Client: Which surface of this PUA domain protein from Thermofilaceae does my minibinder cover?

Target sequence: MGEVLSAFELRALEAVILYQLGVEVRLEGASLNVRGVRSRRTSRLKQILLDGKPVITIRANDGFVVPKRDGWEFLARHSDDKRLPCVIVPGDVARFVAEGRTLFSKHVIKAEGEIYPGDEICIKSDNGEIVGSGKALLPGWEMGRIKRGKAVRTR

Starting binder: QKDRDRRDRYDRDYDDDRDRAKEFFKDPKGFNRVVEKFLKRFREIAERMIKLGRSDEEVILILIWFDMYMLQLLRRRRRRRRREYRRRRRRRQ

A model of the two together, with the target as the first chain:
């Protein structure tokens, strides 16, 4: 069920999230049940659990985070809306994204936050619902403006 | 994006699906924008830790972590420039 993280580990994770995603969060608090799962072989953190549910995977090669849907929802609740790296799509497109389909640039309404190719980002419907996530393939300012090509490789 | 050598676009740094992130970073402006982003966030982290009264040891360790990451990013940039330089010189022969 995961191990309790030290205060240093929680602060390091907060710093990684701010560095990588631009999102300022507090993970320390009595109301938050944040735990970590470690690789048996290397003892490095592999997953972050919130209330027992996996919400963030930690990449072995660079320590960066890959939030799952519940992880993105947590970050959205605990962040400044404009800093969260999100791509906004119409409701009909959101259904295709939820099915795991690639998001093409022509379907993007707008991008929020500071997004560059290679960044992990969330995908929101125009009603505000997080419907998916993935890796940006374009800088945020090109999404929706360039009508050909992929914008996000969905996870 | 116009490449005279299709092999440069398709084969060297792309293991699967020709990641467009790699194409963006061929332009020095793209690379520099990302470096500027991380430097700004690096400063935000340092300022936050100072405001929270964290011990100097904790601040130093976290900053070393991110400085090492930035050095790795710069090293990847230099390796790509060397590969492109060698290919250009062979093509000029």
């Amino acid at each position: 069920m995961g191990e309790v993280l030290s205060a240093f580990e929680l602060r390091a994770l907060e710093a990684v999230i701010l560095y990588q995603l631009g999102v300022e969060v507090r993970l320390e608090g009595a109301s938050l049940n944040v735990r970590g799962v470690r690789s048996r072989r290397t003892s490095r953190l592999k997953q972050i659990l919130l209330d027992g549910k996996p919400v963030i995977t930690i990449r072995a090669n660079d320590g960066f985070v890959v939030p799952k849907r519940d992880g993105w929802e947590f970050l959205a609740r605990h962040s400044d809306d404009k800093r969260l790296p999100c791509v906004i799509v119409p409701g009909d497109v959101a259904r295709f994204v939820a099915e795991g389909r690639t998001l093409f640039s022509k379907h993007v309404i707008k991008a929020e936050g500071e997004i560059y190719p290679g960044d992990e980002i969330c995908i929101k419907s125009d009603n505000g619902e997080i419907v998916g996530s993935g890796k940006a393939l374009l800088p945020g300012w090109e999404m929706g403006r360039i009508k050909r090509g992929k914008a996000v490789r969905t996870r | 994006q116009k490449d005279r050598d299709r092999r440069d676009r398709y084969d060297r740094d792309y293991d699967d699906d020709r990641d467009r992130a790699k194409e963006f970073f061929k332009d020095p402006k793209g690379f520099n924008r990302v470096v500027e982003k991380f430097l700004k966030r690096f400063r935000e982290i340092a300022e936050r830790m100072i405001k929270l009264g964290r011990s100097d040891e904790e601040v130093i360790l976290i900053l070393i972590w991110f400085d090492m990451y930035m050095l790795q990013l710069l090293r990847r940039r230099r390796r790509r420039r060397r590969r492109e330089y060698r290919r250009r010189r062979r093509r000029r022969q």

Consultant: The binder's second and third helices lie against a target helix bearing Phe8, Ala15, Leu18 and Tyr19. Its first and second helices cover a neighboring target patch of Tyr116, Pro117, Pro139 and Trp141, and charged residues border both areas. All structures and binding changes here come from a computer model assessing predicted interfaces, with nothing measured. Each mutant of the binder is compared with the baseline, the best design so far.

Client: What do K37R, F42L and F66I do together?

Consultant: Lys37 touches target Glu114 and Tyr116 and pairs with Asp119. Phe42 grazes target Tyr19, while Phe66 covers Ala15, Val16 and Tyr19. The combination is computed to be favorable and becomes the baseline. Arg37 adds a hydrogen bond to the Glu114 backbone, Leu42 settles against Tyr19, and Ile66 keeps Ala15 and Tyr19. The extra bond or a snugger aliphatic fit could be responsible.

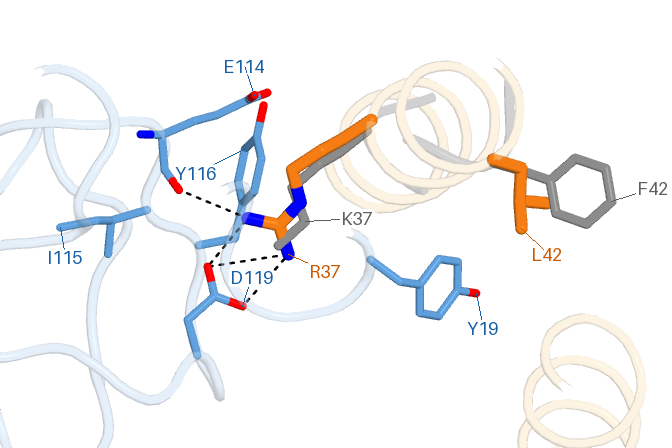
K37R and F42L near target Tyr19, Glu114, Tyr116 and Asp119, with old side chains gray, new ones orange and target residues blue. Here and below, any dashes link polar atoms that lie close in one sampled model; only those that persist from model to model count as bonds in the text.

Client: How about Y14F with E44R?

Consultant: Tyr14 has no lasting target contact, and Glu44 forms a salt bridge with target Arg83. The pair is predicted to be harmless but no improvement, so the baseline stays. Phe14 remains free, while Arg44 reaches target Leu18 and Glu24. With both charges nearby, one salt bridge apparently substitutes for another.

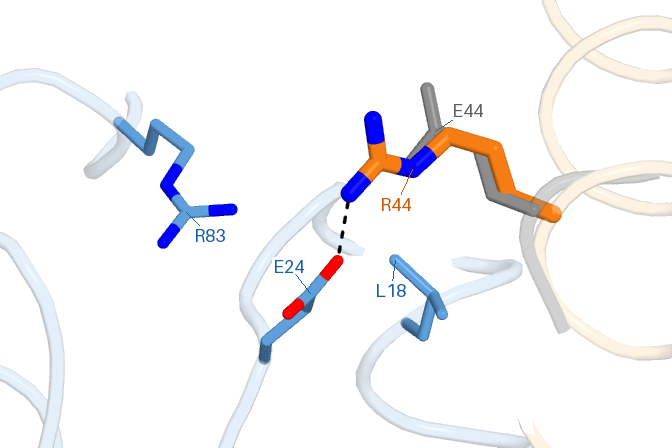
E44R with target Leu18, Glu24 and Arg83.

Client: And R18T, R20K, F24L and I45V?

Consultant: Arg18 sits near the like-charged target Arg153, and Arg20 touches Leu138. Phe24 fills the target's Tyr116 patch, and Ile45 meets Ala15, Leu18 and Tyr19. In silico, this mutant is level with the baseline, which stands. The binder shifts: Thr18 and Leu24 have no steady partners, Lys20 meets target Gly118, and Val45 retains the isoleucine's contacts. Relief of charge repulsion may offset the lost aromatic packing.

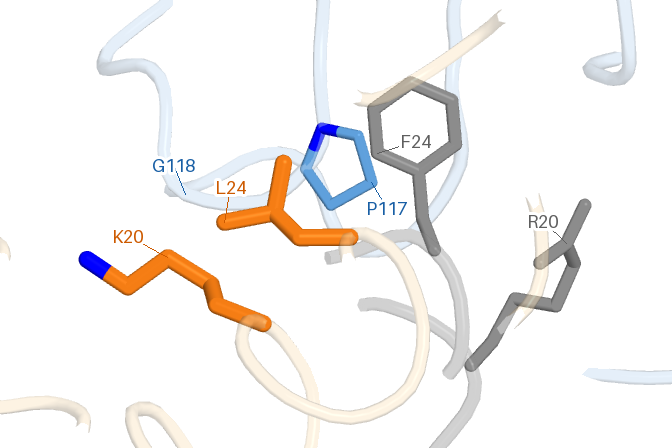
R20K and F24L near target Pro117 and Gly118, with the old binder laid onto the new pose.

Client: What happens with R41M and R76Y?

Consultant: Arg41 lies against target Tyr19 and Gly22, near Arg83, and hydrogen-bonds to the backbone of Tyr19 and Gln20. Arg76 bonds to target Asn61. This mutant is expected to be a far weaker binder and is dropped. No reliable pose emerges. Arginine can cap the exposed carbonyls at a helix end, which methionine cannot, though Tyr76 may share the blame.

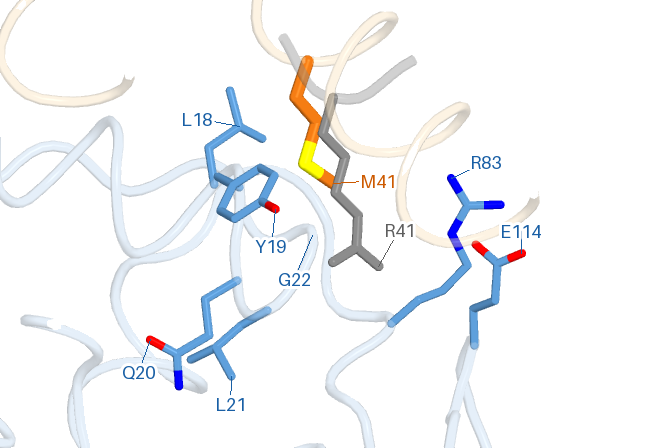
R41M with target Tyr19, Gln20, Gly22 and Arg83.

Client: Suppose R41M comes with D17N and E44L instead?

Consultant: Arg41 holds that same backbone, while Asp17 touches target Leu137 and pairs with Lys150, and Glu44 pairs with Arg83. The set is computed to be strongly unfavorable and is discarded. Its placement is again uncertain. Both salt bridges become impossible, but the shared mutation casts suspicion on losing Arg41.

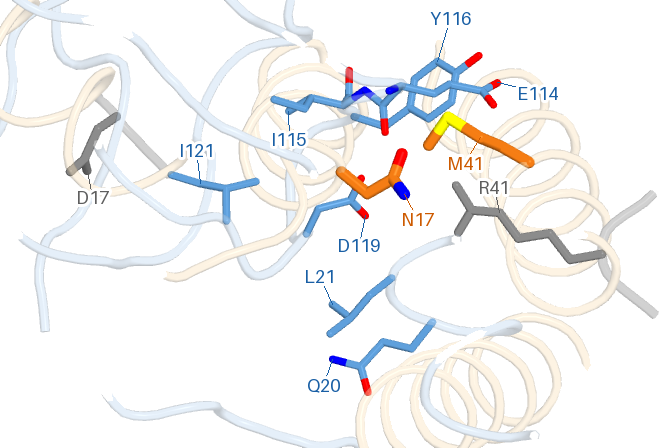
R41M and D17N laid onto the earlier pose, with target Gln20, Glu114, Tyr116 and Asp119.

Client: What about Y14L, F38H, I62Y and L73M?

Consultant: Tyr14 and Leu73 have no steady partners. Phe38 rests on target Tyr19, and Ile62 on Phe8 and Arg11. The mutant underperforms in silico, so the baseline stays. His38 gains a hydrogen bond to Tyr19, but the binder moves, Tyr62 only brushes the target helix, and binder Leu61 loses Phe8. Tyrosine may be too bulky there, although four simultaneous changes leave the cause open.

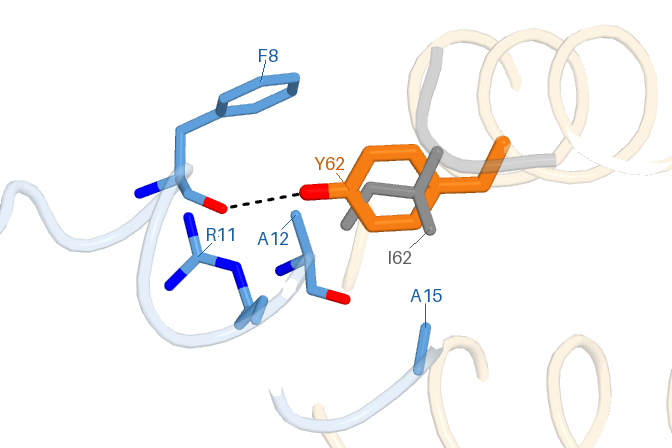
I62Y with target Phe8, Arg11, Ala12 and Ala15.

Client: What does Y69K do alone?

Consultant: Tyr69 lies against target Asp62 and Gly63. Its replacement is predicted to be helpful and joins the baseline. Lys69 only skims Asp62, and some contacts elsewhere disappear, so the contacts hardly explain the gain. A flexible positive side chain may simply suit that acidic neighbor.

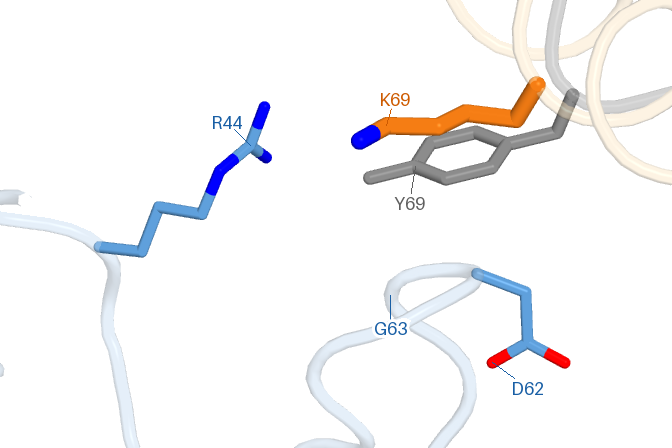
Y69K with target Arg44, Asp62 and Gly63.

Client: How do R41S and I45D fare?

Consultant: Arg41 bonds to the target backbone at Tyr19 and Gln20, and Ile45 covers Ala15, Leu18 and Tyr19. Together they are predicted to be very harmful, and neither is kept. The model finds no convincing arrangement. Serine is probably too short to reach the backbone, and aspartate would bury a charge against nonpolar side chains.

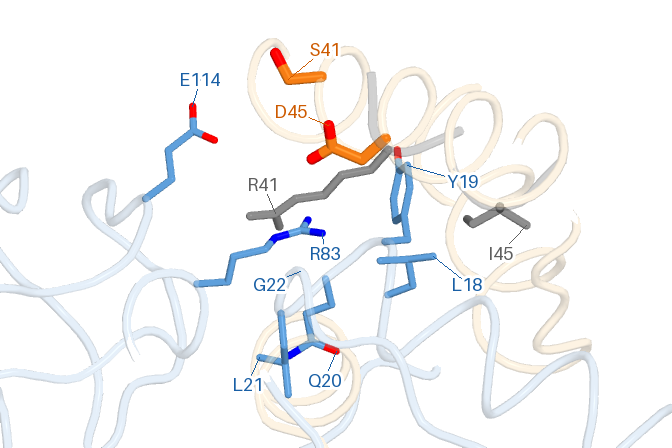
R41S and I45D laid onto the earlier pose, with target Leu18, Tyr19 and Gln20.

Client: Take D13A, F24Q and R33K.

Consultant: Asp13 has no regular contact. Phe24 nestles among target Tyr116, Pro117, Pro139 and Trp141, and Arg33 leans on Tyr116 and Trp141. A much weaker binder is expected, so the baseline holds. There is no dependable pose to inspect. Leucine at 24 was tolerated in an earlier combination, so glutamine's polarity is a likelier problem than the missing ring.

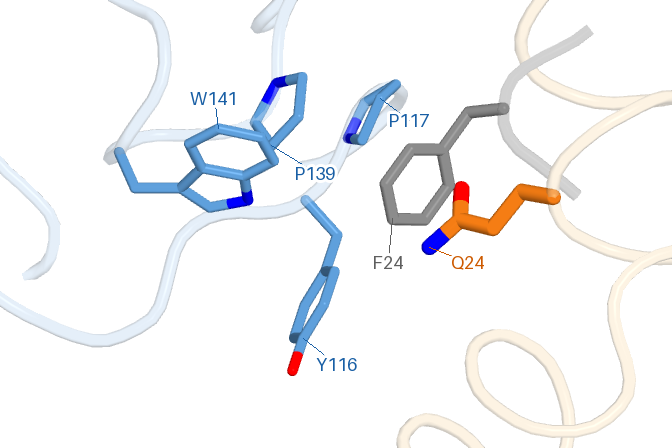
F24Q with target Tyr116, Pro117, Pro139 and Trp141.

Client: And F24Q with R76K?

Consultant: Phe24 occupies that same patch, and Arg76 touches target Asn61 and bonds to its backbone. This pair underperforms badly in silico and is set aside. Again the binder has no trustworthy position. F24Q is common to both mutants, strengthening the inference that these target rings disfavor a polar partner.

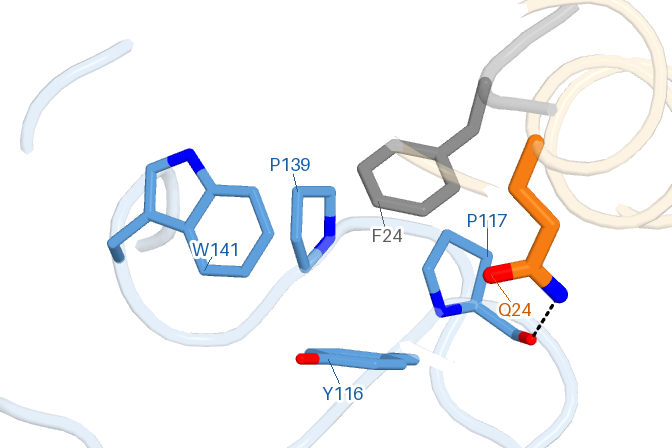
F24Q amid target Tyr116, Pro117, Pro139 and Trp141.

Client: What comes of F38M and R76S?

Consultant: Phe38 contacts target Tyr19, and Arg76 holds Asn61. The pair is computed to be neutral, leaving the baseline unchanged. Met38 still meets Tyr19, while Ser76 lets go of the target. Position 38 seems content with another hydrophobic side chain, and the Asn61 bond looks dispensable.

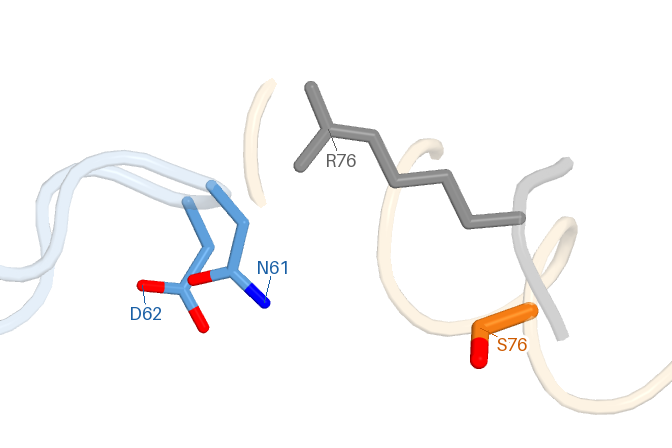
R76S with target Asn61 and Asp62.

Client: How about R33P with R54L?

Consultant: Arg33 lies on target Tyr116 and Trp141. Arg54, in a binder loop, touches target Arg11, sits near Arg26 and pairs with Glu28. The mutant is expected to be a weaker binder and is not adopted. The pose shifts, Pro33 keeps only Tyr116, and Leu54 keeps only Arg11. The lost salt bridge could matter, as could proline's tendency to disturb helices.

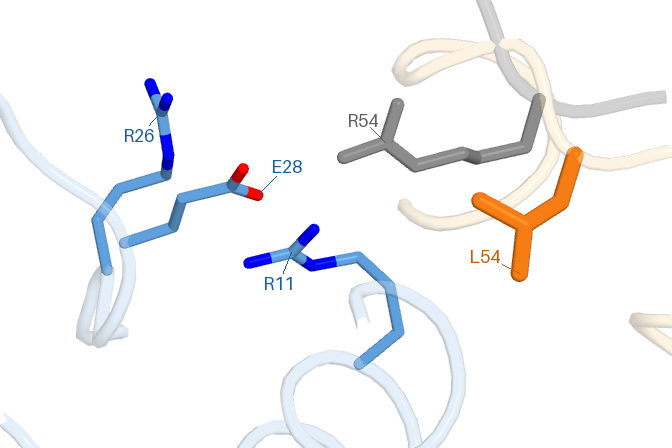
R54L with target Arg11, Arg26 and Glu28.

Client: What do K40R and L73K bring?

Consultant: Lys40 has no stable partner, and Leu73 just brushes target Asp62. This mutant outperforms the baseline in silico and replaces it. Arg40 forms a salt bridge with target Glu114, and Lys73 lightly touches Asp62 and Phe64. Both put positive charge near acidic target residues. The new bridge is the more visible explanation, but neither mutation is isolated.

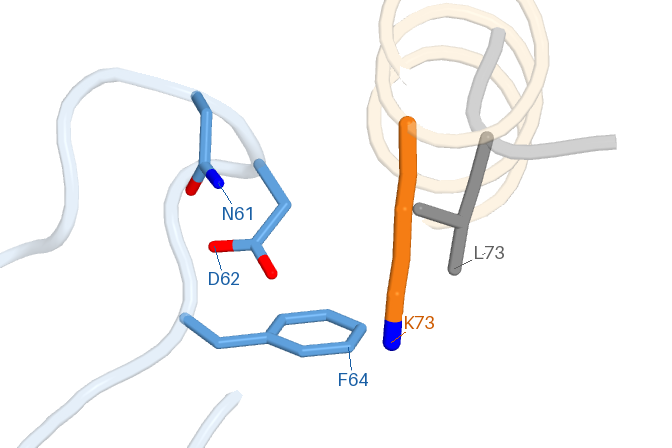
L73K with target Asn61, Asp62 and Phe64.

Client: What if D17N is paired with R33K?

Consultant: Asp17 makes a salt bridge and a backbone hydrogen bond with target Lys150, and Arg33 rests on Tyr116. These mutations are predicted to be harmless, without enough benefit to keep. Asn17 retains the backbone bond and touches target Leu138, while Lys33 reaches Tyr116 and Trp141. Their tolerance here further suggests that R41M and F24Q drove the earlier losses.

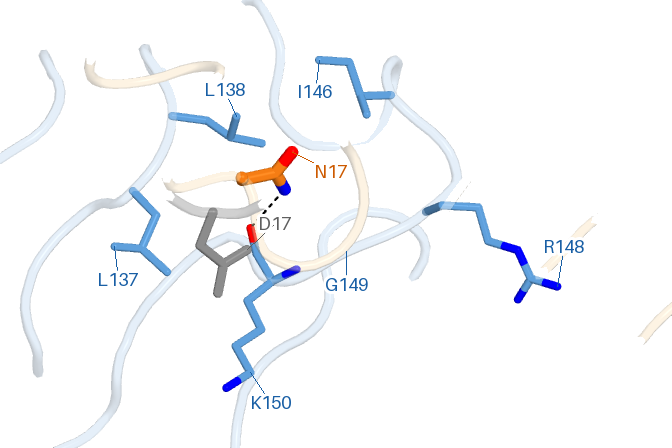
D17N with target Leu137, Leu138 and Lys150.

Client: And D16G, F25K, I66L and R76N?

Consultant: Asp16 has no steady contact, Phe25 touches target Pro117, Ile66 meets Ala15 and Tyr19, and Arg76 bonds to Asn61. No real change is computed, so the baseline remains. Gly16 stays free, Lys25 grazes Pro117, Leu66 meets Val16 and Tyr19, and Asn76 preserves the backbone bond. Either aliphatic side chain appears to serve at 66.

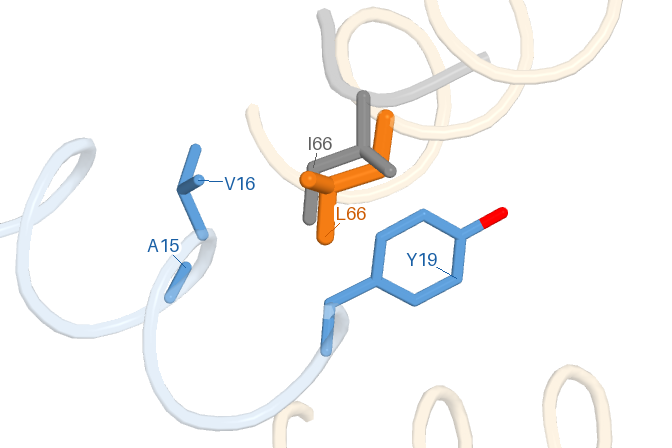
I66L with target Ala15, Val16 and Tyr19.

Client: How do D67M and M70A turn out?

Consultant: Asp67 makes no consistent target contact, while Met70 presses on target Tyr19. A stronger binder is expected, and both enter the baseline. Met67 also lacks a partner, and Ala70 only skims target Tyr19 and Phe64. These contacts leave the gain unexplained; less crowding or a steadier binder helix is possible.

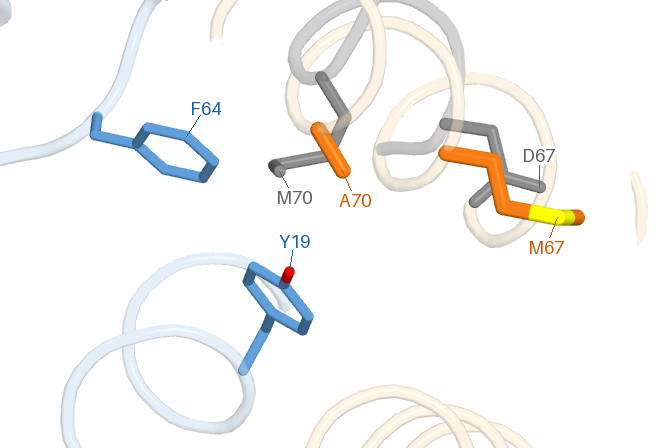
M70A and D67M with target Tyr19 and Phe64.

Client: What about G30A, R43L, I45V and E58D?

Consultant: Gly30 and Arg43 have no lasting partners. Ile45 covers target Ala15, Leu18 and Tyr19, and Glu58 touches Phe8 and pairs with Arg11. The set is computed to be favorable and becomes the baseline. Val45 and Asp58 preserve those contacts, while Ala30 and Leu43 remain free. Binder Leu42 and Arg48 gain packing on target Tyr19 and Leu18 respectively, and binder Arg54 bridges to Glu14, though other contacts fade. Subtle repacking, or alanine's helix preference, may contribute.

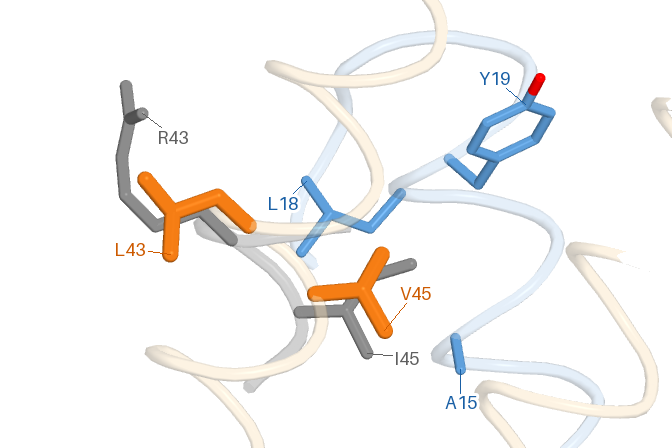
I45V and R43L with target Ala15, Leu18 and Tyr19.

Client: And D13V, R41E and R48H?

Consultant: Asp13 grazes target Lys150. Arg41 bonds to the target's Tyr19 and Gln20 backbone and pairs with Glu114, while Arg48 touches Leu18 and pairs with Glu24. The trio is predicted to be severely harmful and is rejected. No credible pose remains. Glutamate would presumably repel Glu114 and the backbone carbonyls, and histidine could forfeit the Glu24 bridge.

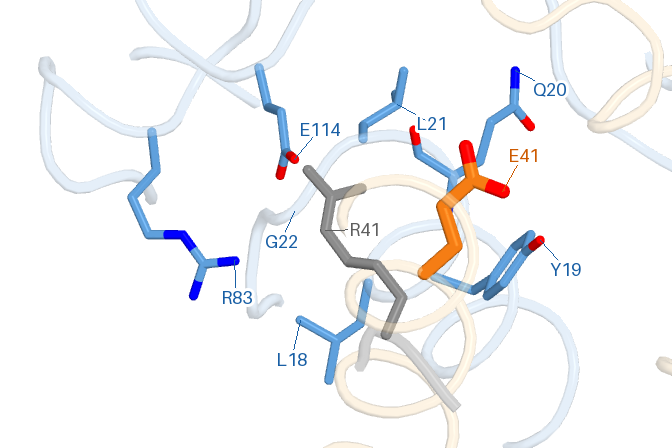
R41E laid onto the earlier pose, with target Tyr19, Gln20, Arg83 and Glu114.

Client: Which design comes out best overall?

Consultant: The one carrying G30A, K37R, K40R, F42L, R43L, I45V, E58D, F66I, D67M, Y69K, M70A and L73K. It has a confidently modelled interface and is expected to be a far stronger binder than the start.

Final binder: QKDRDRRDRYDRDYDDDRDRAKEFFKDPKAFNRVVERFLRRLLEVAERMIKLGRSDEDVILILIWIMMKALQKLRRRRRRRRREYRRRRRRRQ

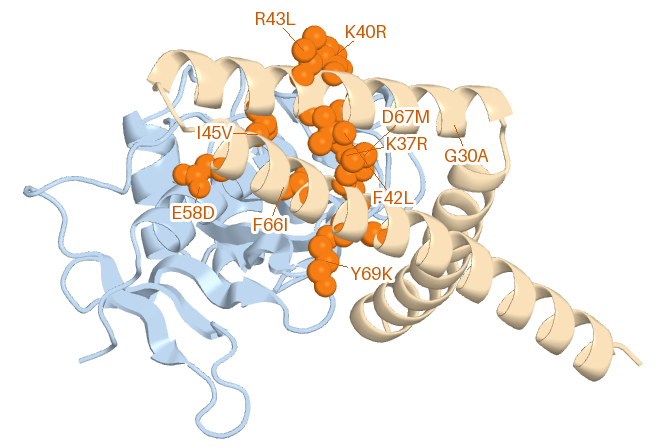
The final complex, with the target pale blue, the binder pale orange and side chains that differ from the start as orange spheres.

Client: So what does this target want from a binder?

Consultant: The predictions favor hydrophobic side chains around target Tyr19: phenylalanine or methionine at binder position 38, and modest aliphatic residues at 42, 45, 66 and 70. Binder Ile62 suits the target's Phe8 end of that helix, and Phe24 fills the Tyr116 patch. They also favor Arg41 bonding to the target backbone, since every mutant replacing it fares far worse, though always alongside other mutations.

At the edges, they favor complementary charges: binder Arg37 and Arg40 by target Asp119 and Glu114, Arg48 and Arg54 by Glu24 and Glu28, Asp58 by Arg11, and Lys69 by Asp62. Binder positions 17, 44 and 76 look more forgiving. On the evidence of combined mutations, the predictions argue against losing Arg41, glutamine at 24, aspartate at 45, tyrosine at 62 and proline at 33.